# Mutating an antibody Fv against a Lachnospiraceae flavodoxin

The surface covered by this antibody is a stretch of loops and strands on a Lachnospiraceae flavodoxin, flanked by helices rich in aromatic and basic side chains. All structures and outcomes here were computed, and none came from an assay.

Target: MKEKSMMRYKVVFASRTGNTELLAKKIYHAIDDPSKDIERISSSTSAFDADVYLVGFWVDRGTCSPEVMDFLDSIHNKDVILFGTCGTGQDEIYYNRLTRMISGLVPGDNRYLGTYLCQGKMPMTVRKRYEEWLKDEKMAARAEYMIRNFDEALLHPNEQDLDCAVGFVHRMLEKCSLSGGRELNTKE

Starting Fv: VH: EVQLVESGGALVQPGRSLRLSCAASGFTFSNYFMHWVRQAPGKGLEWVSGIIDGRIYIGYADSVKGRFTISRDNAKNSLYLQVNSLRAEDTALYYCVKELLGFGDSGEFELYFDYWGQGTLVTVSS VL: DIVMTQFPLSLPVTPGEPASISCRSSQSLLDKYGNNFLDWYLQKPGQSPQLLIYLASNRASGVPDRFSGSGSGTDFTLKISRVEAEDVGVYYCMQSLYGATFGQGTRLEIK

A model of the two together, with the target as the first chain:
Amino acid sequence: MKEKSMMRYKVVFASRTGNTELLAKKIYHAIDDPSKDIERISSSTSAFDADVYLVGFWVDRGTCSPEVMDFLDSIHNKDVILFGTCGTGQDEIYYNRLTRMISGLVPGDNRYLGTYLCQGKMPMTVRKRYEEWLKDEKMAARAEYMIRNFDEALLHPNEQDLDCAVGFVHRMLEKCSLSGGRELNTKE
Amino acid sequence: EVQLVESGGALVQPGRSLRLSCAASGFTFSNYFMHWVRQAPGKGLEWVSGIIDGRIYIGYADSVKGRFTISRDNAKNSLYLQVNSLRAEDTALYYCVKELLGFGDSGEFELYFDYWGQGTLVTVSS
Amino acid sequence: DIVMTQFPLSLPVTPGEPASISCRSSQSLLDKYGNNFLDWYLQKPGQSPQLLIYLASNRASGVPDRFSGSGSGTDFTLKISRVEAEDVGVYYCMQSLYGATFGQGTRLEIK
């Protein structure tokens, strides 16, 4: 294997609807260090070529996708920051549950620093499904709620969501610096 | 730290009425669907009713239709069940139940009862 | 109303052995988008019910992977690959498509 340049930071993401990709690109540009890379997850994505991994996921039924699960399982002795998107608007209980579930996939030899979540728009085919459910008397009440959440989600990720993601990343990168890079510095 | 605390259960004669209450805390109450589920002593679970909004409800079990009324007050973080014309078969522990409805990025979803209270006991006896 | 039928109603098991519980709905719980509106709950002795499986096959957070759900339409199964002592309790299926309806419950006991 040819000698490969070691990055300080690497943004790695999976995205189904484009929401997570939008966050990933914003976060990548917000890192104030030229030693950074960004990559969509594939079977060839390395977990050995950076000190800090910022891993982007899209939520699927309370967890992340299989390729994100596999990538997280491959990271060892690194700093890990997570970020993601879901269809549900801000909800402390639900977002904390998602965070607990997905951060639990990070192997214990890593330093997990934090997770950022925001709402993202869902495909219009989803709204059509809810509209069909409105016609069923027993489903109609839930369908009304689902449509309200869908319509709010169309506005996201918005500029404030992206600004909050940047602020979050800056706070997490401060943690990397304050805690030292004991493991990271020795790997240079 | 979701908490659901039921009250209002009592020993009453058949034909009487009670108002059951559930005080909710630790979450934004108005964002969640709420239910009553009951369990007669030594018996299985029976869904009673569910509500989405103060005027929008999911429905009632056939065994309680016309006698029970579900309601909520989002300003007080409270769920209610007015139980009228009580019968011996209404004797049960009545649970306050929170429903989770969460959405993935592409519209896949979670839908289930995620938190249950400890229940309030209604005993209908002569 | 939908009728939910579980079998067996009583299930004595030896620790370490597999267990299987069946649930049948009087109407299909499958929508045209592939969702099956069927959950499984466990009520341990002296406790409130807890979720095991939602939408037929999705394991809830914190539920061990020895629990799995399968089935579609009207016929559903909960499997425990290796029963442990803490699995004792009453298992309920519940449909959530048309209001809600629980099965009668299956009492799992250690032999």
């Amino acid at each position: 294997m040819k000698e490969k340049s070691m990055m300080r930071y690497k943004v790695v993401f999976a995205s189904r609807t484009g929401n997570t990709e939008l966050l990933a690109k914003k976060i990548y540009h917000a890192i104030d260090d030229p030693s950074k890379d960004i990559e969509r997850i594939s079977s060839s994505t390395s977990a050995f070529d950076a000190d800090v991994y910022l891993v982007g996921f899209w939520v699927d039924r309370g967890t992340c996708s299989p390729e994100v699960m596999d990538f997280l399982d491959s990271i060892h002795n690194k700093d890990v920051i997570l970020f993601g998107t879901c269809g549900t608007g801000q909800d402390e209980i639900y977002y904390n549950r998602l965070t607990r579930m997905i951060s639990g996939l990070v192997p214990g030899d890593n330093r997990y620093l934090g997770t950022y979540l925001c709402q993202g728009k869902m495909p219009m085919t989803v709204r059509k499904r809810y509209e069909e459910w409105l016609k069923d008397e027993k489903m109609a009440a839930r369908a009304e709620y689902m449509i309200r959440n869908f319509d709010e989600a169309l506005l996201h990720p918005n500029e404030q969501d992206l600004d909050c993601a940047v602020g979050f990343v800056h706070r997490m990168l401060e943690k990397c610096s304050l805690s030292g890079g004991r493991e990271l510095n020795t790997k240079e | 730290e979701v908490q659901l605390v039921e009250s209002g259960g009592a020993l009453v004669q058949p034909g009487r009425s009670l108002r059951l209450s559930c005080a909710a805390s630790g979450f934004t109450f108005s964002n969640y669907f709420m239910h009553w589920v009951r369990q007669a002593p030594g018996k299985g679970l029976e869904w009673v009713s569910g509500i989405i909004d103060g005027r929008i409800y999911i429905g009632y079990a056939d065994s309680v239709k016309g006698r029970f009324t579900i309601s909520r007050d989002n300003a007080k973080n409270s769920l209610y069940l007015q139980v009228n014309s009580l019968r011996a078969e209404d004797t049960a522990l009545y649970y306050c139940v929170k429903e989770l409805l969460g959405f993935g990025d592409s519209g896949e979803f979670e839908l289930y009862f995620d938190y249950w209270g400890q229940g309030t006991l209604v005993t209908v006896s002569s | 109303d939908i009728v939910m039928t579980q079998f067996p109603l009583s299930l004595p098991v030896t620790p370490g052995e597999p267990a299987s519980i069946s649930c049948r709905s009087s109407q299909s719980l499958l929508d045209k988008y592939g969702n099956n509106f069927l959950d499984w709950y466990l009520q341990k002795p002296g406790q409130s019910p807890q979720l095991l499986i939602y939408l037929a096959s999705n394991r809830a957070s914190g539920v061990p992977d020895r629990f799995s759900g399968s089935g579609s339409g009207t016929d559903f199964t909960l499997k425990i690959s290796r029963v442990e002592a803490e699995d004792v309790g009453v298992y309920y299926c519940m449909q959530s498509l048309y209001g809600a309806t629980f099965g009668q419950g299956t009492r799992l006991e250690i032999k």

Numbering is sequential along each chain, not Kabat. Binder residues are marked heavy or light, and all others belong to the target.

At the start, the long CDR-H3 reached across the site, with heavy F103 among target G87, T88, Y130, Y145, M146 and N149, and heavy D105 beside target W58 and T85. The light chain mainly met target R129, W133, K138 and M139. Each candidate was made from, and compared with, the best design so far, called the parent.

## Heavy L100I

Heavy L100I was predicted to be neutral, and the parent stayed. Leucine and isoleucine both rested against target Y94, although heavy E110 lost contact with target G62. Moving the branch point apparently mattered little while a similar hydrocarbon covered the ring.

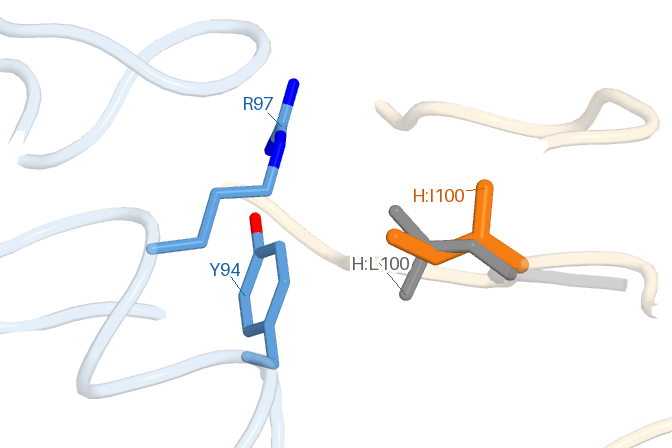
Heavy L100I near target Y94 and R97, with the old side chain gray, the new one orange and target residues blue. Here and below, any dashes link polar atoms that lie close in one sampled model; the text counts only contacts that most of the models share.

## Heavy E108T + light Y98S

Heavy E108T + light Y98S came out ahead in the prediction and became the parent. Threonine kept the glutamate's contact with target R61 and added a hydrogen bond to target D60. In CDR-L3, the small serine still touched target K138, as tyrosine had. Heavy E110 also settled against target Y94. With both mutations made together, neither could claim the gain.

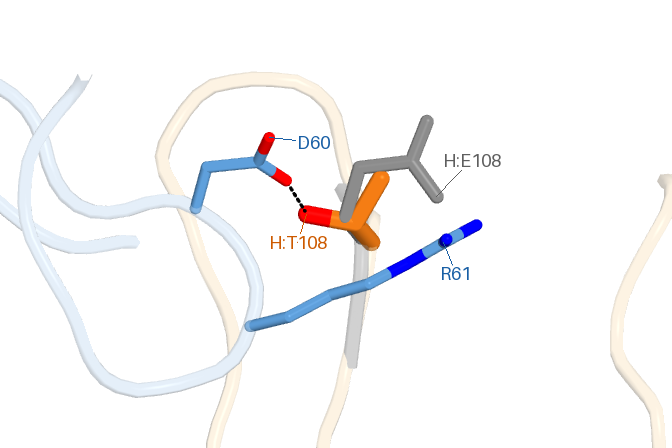
Heavy E108T beside target D60 and R61.

## Light F37L

Light F37L was predicted to be strongly deleterious and was dropped. In the parent, this CDR-L1 phenylalanine lay against target M139, whereas leucine found no steady partner. The salt bridge from heavy D53 to target R148 also went, and new contacts elsewhere did not compensate. Methionine pairs well with aromatic rings, and leucine probably lacked the reach.

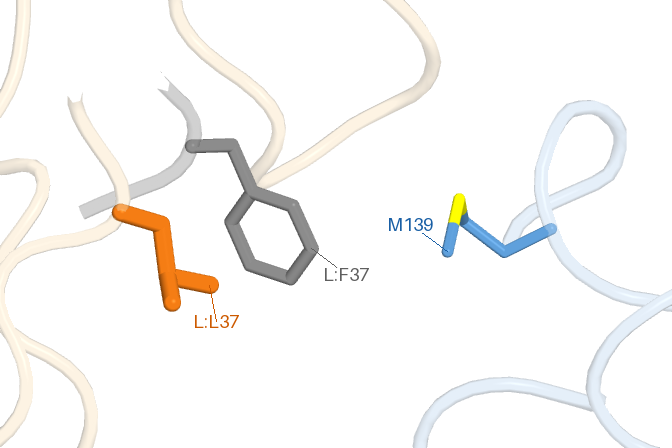
Light F37L near target M139.

## Heavy N31Y + heavy G102N

Heavy N31Y + heavy G102N ranked far worse, so neither was kept. Heavy position 31 only grazed target Y145 with either side chain. Heavy N102 pressed against target Y94, where glycine had just brushed it and T88. However, the pose shifted, and the links from heavy D53 to target R148 and heavy D105 to target N19 broke. Either larger side chain could have been responsible.

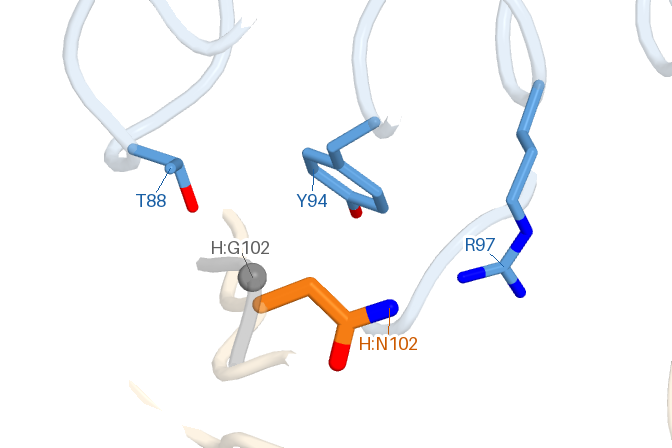
Heavy G102N among target T88, Y94 and R97.

## Heavy F33D

The prediction put heavy F33D far behind the parent, which was retained. The CDR-H1 phenylalanine had lain against target R142 and Y145. Aspartate formed a salt bridge with the arginine but gave up the tyrosine. Pairing charges was apparently a poor substitute for a broad, flat ring on this helix.

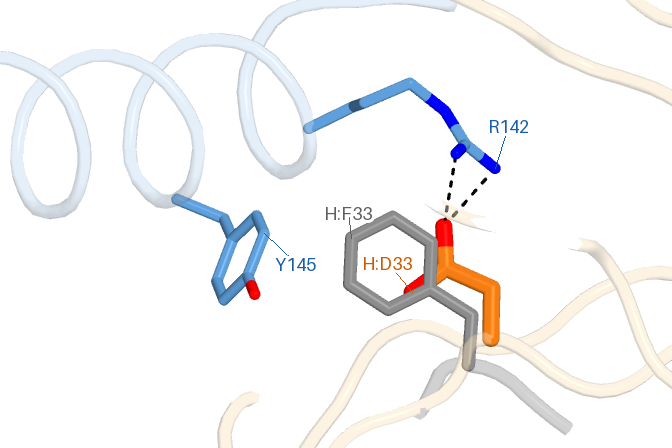
Heavy F33D beside target R142 and Y145.

## Heavy G102A

Heavy G102A was predicted to be beneficial and was carried forward. Alanine turned glycine's glancing contact with target Y94 into real packing. Next door, heavy F103 traded packing against target T88 for a backbone-to-backbone hydrogen bond with it, while heavy E110 no longer leaned on Y94. A methyl group plausibly filled a small gap and steadied the loop. Asparagine had reached Y94 too, but it was larger, polar and accompanied by another mutation.

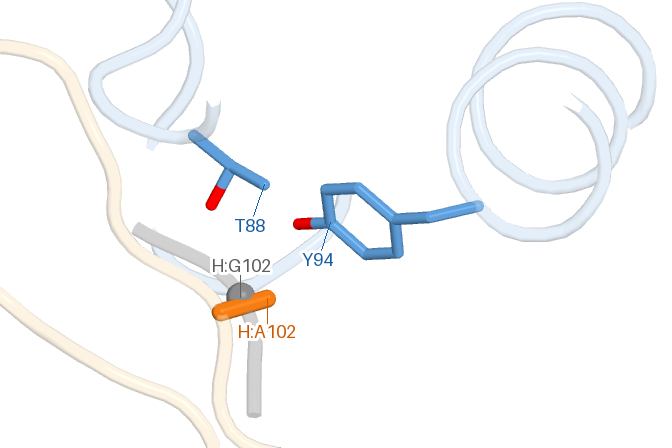
Heavy G102A near target T88 and Y94.

## Heavy G104A

Heavy G104A was predicted to be very harmful and was discarded. Glycine had sat lightly against target V59, C86, G87 and M122. Alanine met target D60 instead, while heavy D105 lost its hold on target T85 and heavy L101 left target M146. This part of the loop seemed to need glycine's small size or backbone freedom to seat its neighbors.

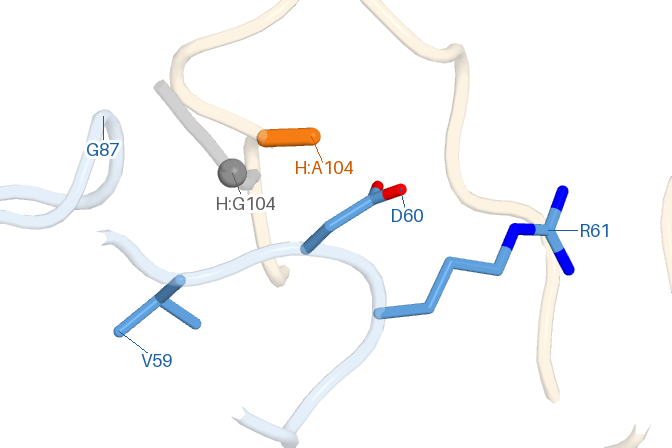
Heavy G104A among target V59, D60, R61 and G87.

## Heavy F103I

Heavy F103I ranked much worse and was not adopted. Phenylalanine had filled a pocket lined by target G87, M122, Y130, Y145, M146 and N149, with its backbone bonded to that of G87 and T88. Isoleucine kept only the packing with Y145 and N149 and a hydrogen bond to T88, and the pose moved. A shorter, branched side chain probably could not fill the pocket, however hydrophobic it was.

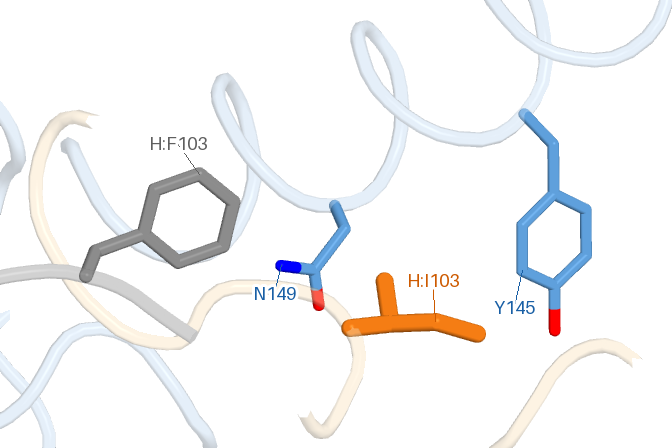
Heavy F103I near target Y145 and N149, with the old binder laid onto the new pose.

## Heavy T108E

Heavy T108E, a return to the starting residue, ranked better and gave the next parent. Glutamate kept the contact with target R61 but replaced the hydrogen bond to target D60 with a close approach of like charges, so the local contacts did not explain the gain. Elsewhere, heavy G104 gained a backbone hydrogen bond with target G87, and heavy I52 moved from target A141 to Y145.

The reversion hinted that light Y98S had driven the earlier paired gain, though heavy A102 had since changed the background.

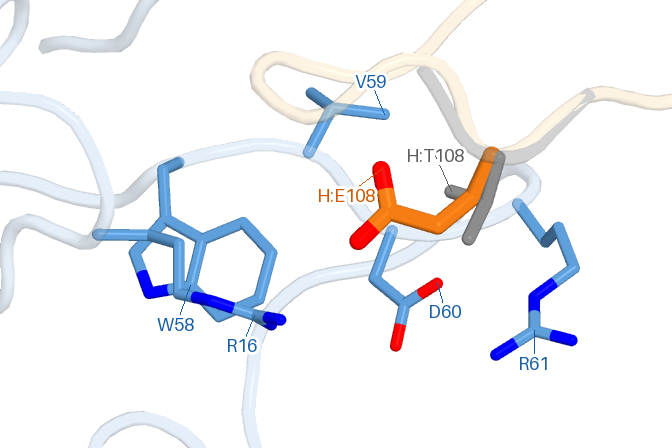
Heavy T108E with target R16, W58, V59, D60 and R61.

## Light N35D + light S98Y

Light N35D + light S98Y came out level in the prediction, leaving the parent in place. Where asparagine had only skimmed target W133, light D35 formed salt bridges with target R61 and R129. Light Y98 touched target K138, as serine had. The bridges may have been worth little near solvent, or the tyrosine may have offset them.

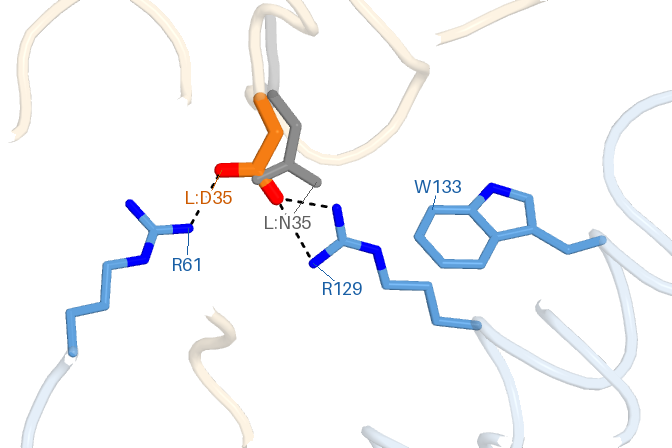
Light N35D among target R61, R129 and W133.

## Heavy G107L

Heavy G107L was predicted to be severely deleterious and was rejected. Glycine had lain close to target M122, V126, R129 and Y130 with only faint contact. The leucine candidate could not be placed reliably on the target, so its contacts were unknown. Crowding or a changed loop shape was a possible cause.

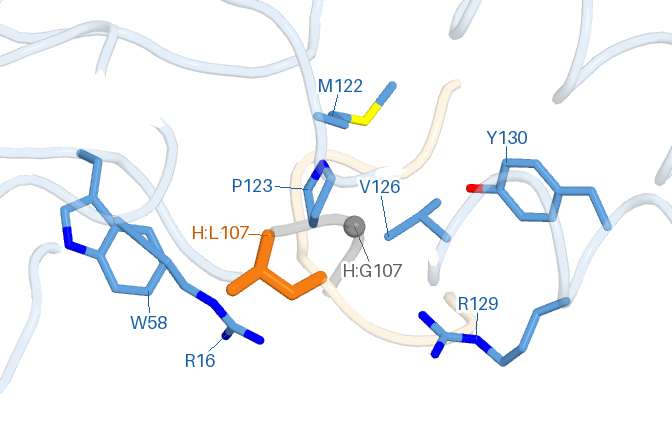
Heavy G107L with target R16, W58, M122, P123, V126, R129 and Y130.

## Heavy D105L + light S96Y

Heavy D105L + light S96Y was predicted to be harmless but no help, and the parent stood. Aspartate's hydrogen bonds to target N19 and T85 gave way to leucine packing against N19, W58, T85, C86 and G120, while the backbone bond to target V59 survived. Light Y96 lost the backbone hydrogen bond that serine had made to target R142. Nonpolar contact may have replaced polar contact at heavy 105, although the two mutations could have masked each other.

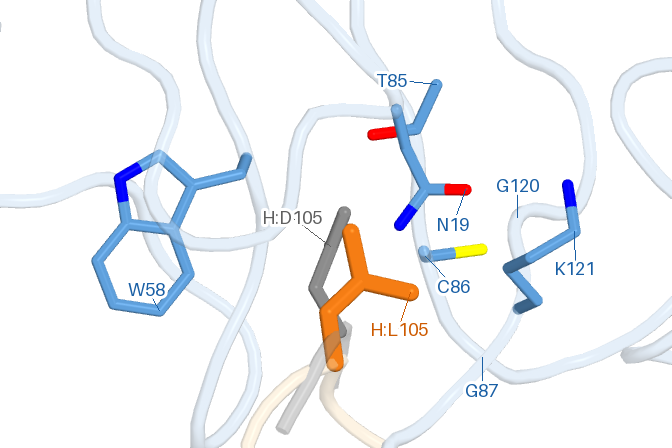
Heavy D105L among target N19, W58, T85, C86, G87, G120 and K121.

## Heavy Y32R + heavy G107F

Heavy Y32R + heavy G107F came out behind in the prediction and was set aside. Arginine exchanged tyrosine's hydrogen bond and packing with target D91 for a salt bridge. Heavy F107 gained contact with target V126 and R129, but heavy F103 lost target M122 and heavy D105 lost a bond to the V59 backbone.

The new ring may have displaced the loop, though the arginine could share the blame. Since this candidate held a pose, bulk alone did not account for the leucine result at heavy 107.

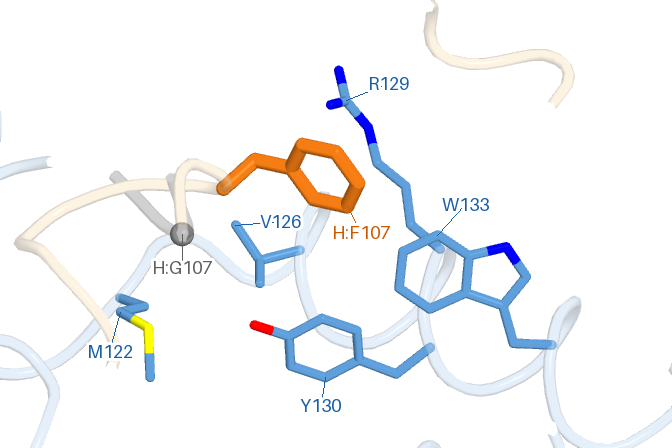
Heavy G107F beside target M122, V126, R129, Y130 and W133.

## Heavy L100F

Heavy L100F was predicted to be harmful, so leucine stayed. Phenylalanine kept the contact with target Y94 and reached R97 as well. Meanwhile, heavy F103 lost target Y145, heavy F33 lost A141 and heavy V2 lost I93. Given that isoleucine was tolerated, the larger ring probably nudged better contacts out of place.

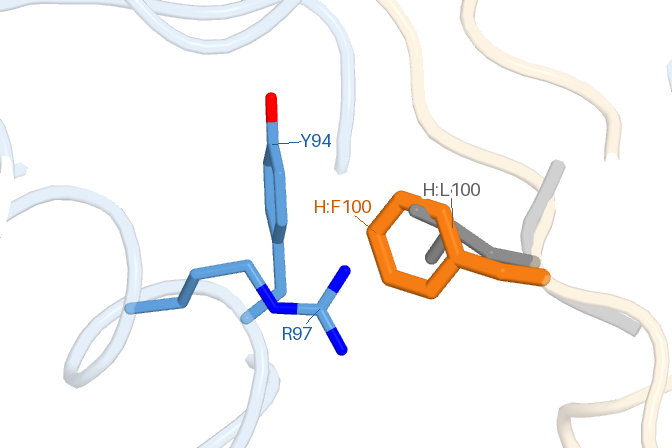
Heavy L100F near target Y94 and R97.

## Heavy F33L

Heavy F33L ranked far below the parent and was dropped. Phenylalanine had spanned target A141, R142 and Y145, whereas leucine reached only Y145. Light F37 also lost target M139. Aspartate had kept just the arginine and leucine kept just the tyrosine, suggesting that the ring's value lay in covering both.

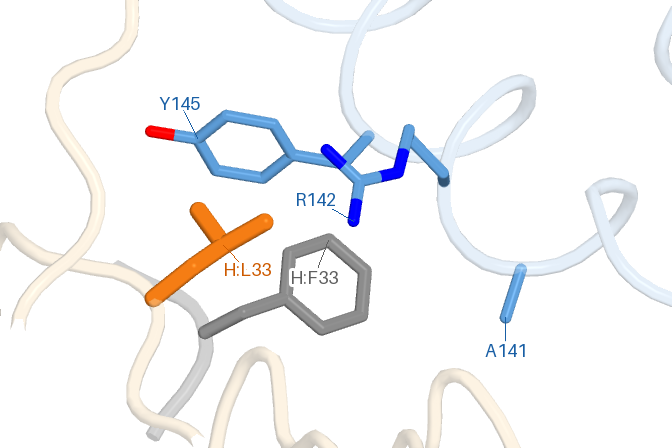
Heavy F33L beside target A141, R142 and Y145.

## Heavy S106D

Heavy S106D was predicted to be neutral and was not taken forward. Aspartate kept serine's contact with target R16, formed a salt bridge with it and also touched W58. However, heavy G104 lost its backbone bond to target G87. That loss, or the cost of stripping water from the charges, may have canceled the benefit.

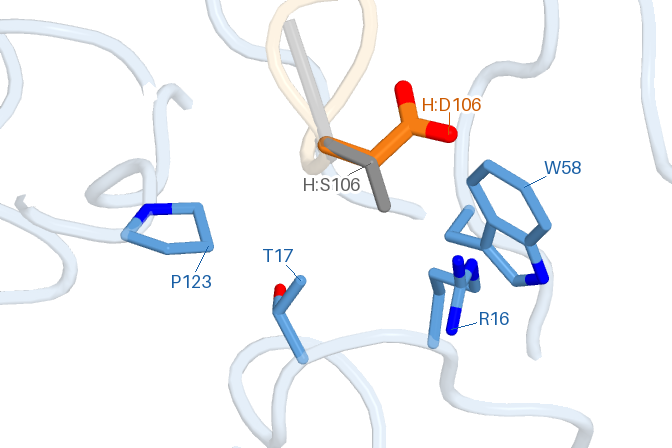
Heavy S106D among target R16, T17, W58 and P123.

## Heavy S106G + light S98Y

Heavy S106G + light S98Y came out far behind in the prediction, and the parent was kept. Serine had rested on target R16, but heavy G106 made only fleeting contact with R16, T17, W58 and P123. Light Y98 failed to hold the serine's contact with target K138. The pose shifted, and heavy D53 lost target R148. Because light S98Y had also appeared in a neutral candidate, a loosened CDR-H3 was a plausible cause, but the glycine was never tested alone.

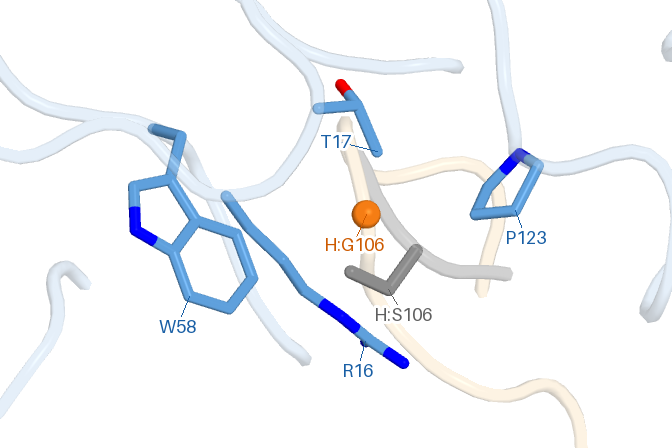
Heavy S106G near target R16, T17, W58 and P123.

## The resulting Fv

The best design carried heavy G102A + light Y98S, with heavy 108 back at glutamate. It ranked far better than the start, and its interface was predicted with confidence.

Final Fv: VH: EVQLVESGGALVQPGRSLRLSCAASGFTFSNYFMHWVRQAPGKGLEWVSGIIDGRIYIGYADSVKGRFTISRDNAKNSLYLQVNSLRAEDTALYYCVKELLAFGDSGEFELYFDYWGQGTLVTVSS VL: DIVMTQFPLSLPVTPGEPASISCRSSQSLLDKYGNNFLDWYLQKPGQSPQLLIYLASNRASGVPDRFSGSGSGTDFTLKISRVEAEDVGVYYCMQSLSGATFGQGTRLEIK

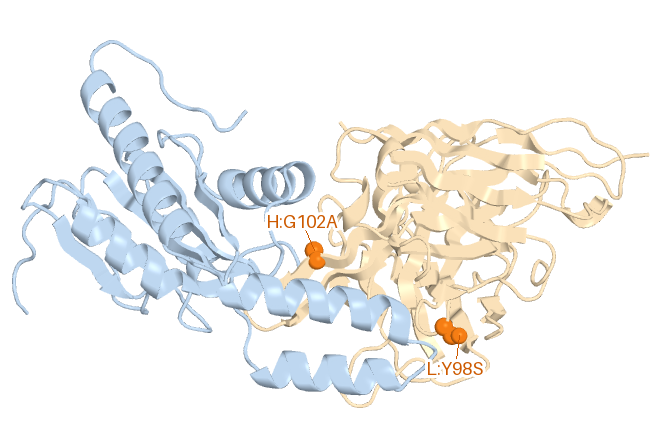
The final complex, with the target pale blue, the binder pale orange and the side chains that differ from the start as orange spheres.

## What this target wants from a binder

The predictions favored aromatic rings at the main packing sites: heavy F103 in the pocket around target M122, Y130, Y145 and M146, heavy F33 across R142 and Y145, and light F37 against M139. Aliphatic replacements were predicted to be very costly at each.

They also favored a closely fitted CDR-H3. Target Y94 suited leucine or isoleucine at heavy 100 and alanine at heavy 102. Heavy 104 and 107 did best as glycine, with the loop's backbone bonded to target V59, G87 and T88. Heavy 106 accepted serine or aspartate beside target R16, and heavy 108 preferred glutamate to threonine beside R61. Serine at light 98 belonged to the best design, though its contribution was never isolated.

The modeled interface retained salt bridges from heavy D53, E99 and D114 to target R148, R142 and R97, but no candidate that placed a new salt bridge at a mutated position came out ahead. The predictions argued against trading an aromatic ring for a charge, adding bulk to the loop's tight spots, or gaining a local contact at the expense of established ones.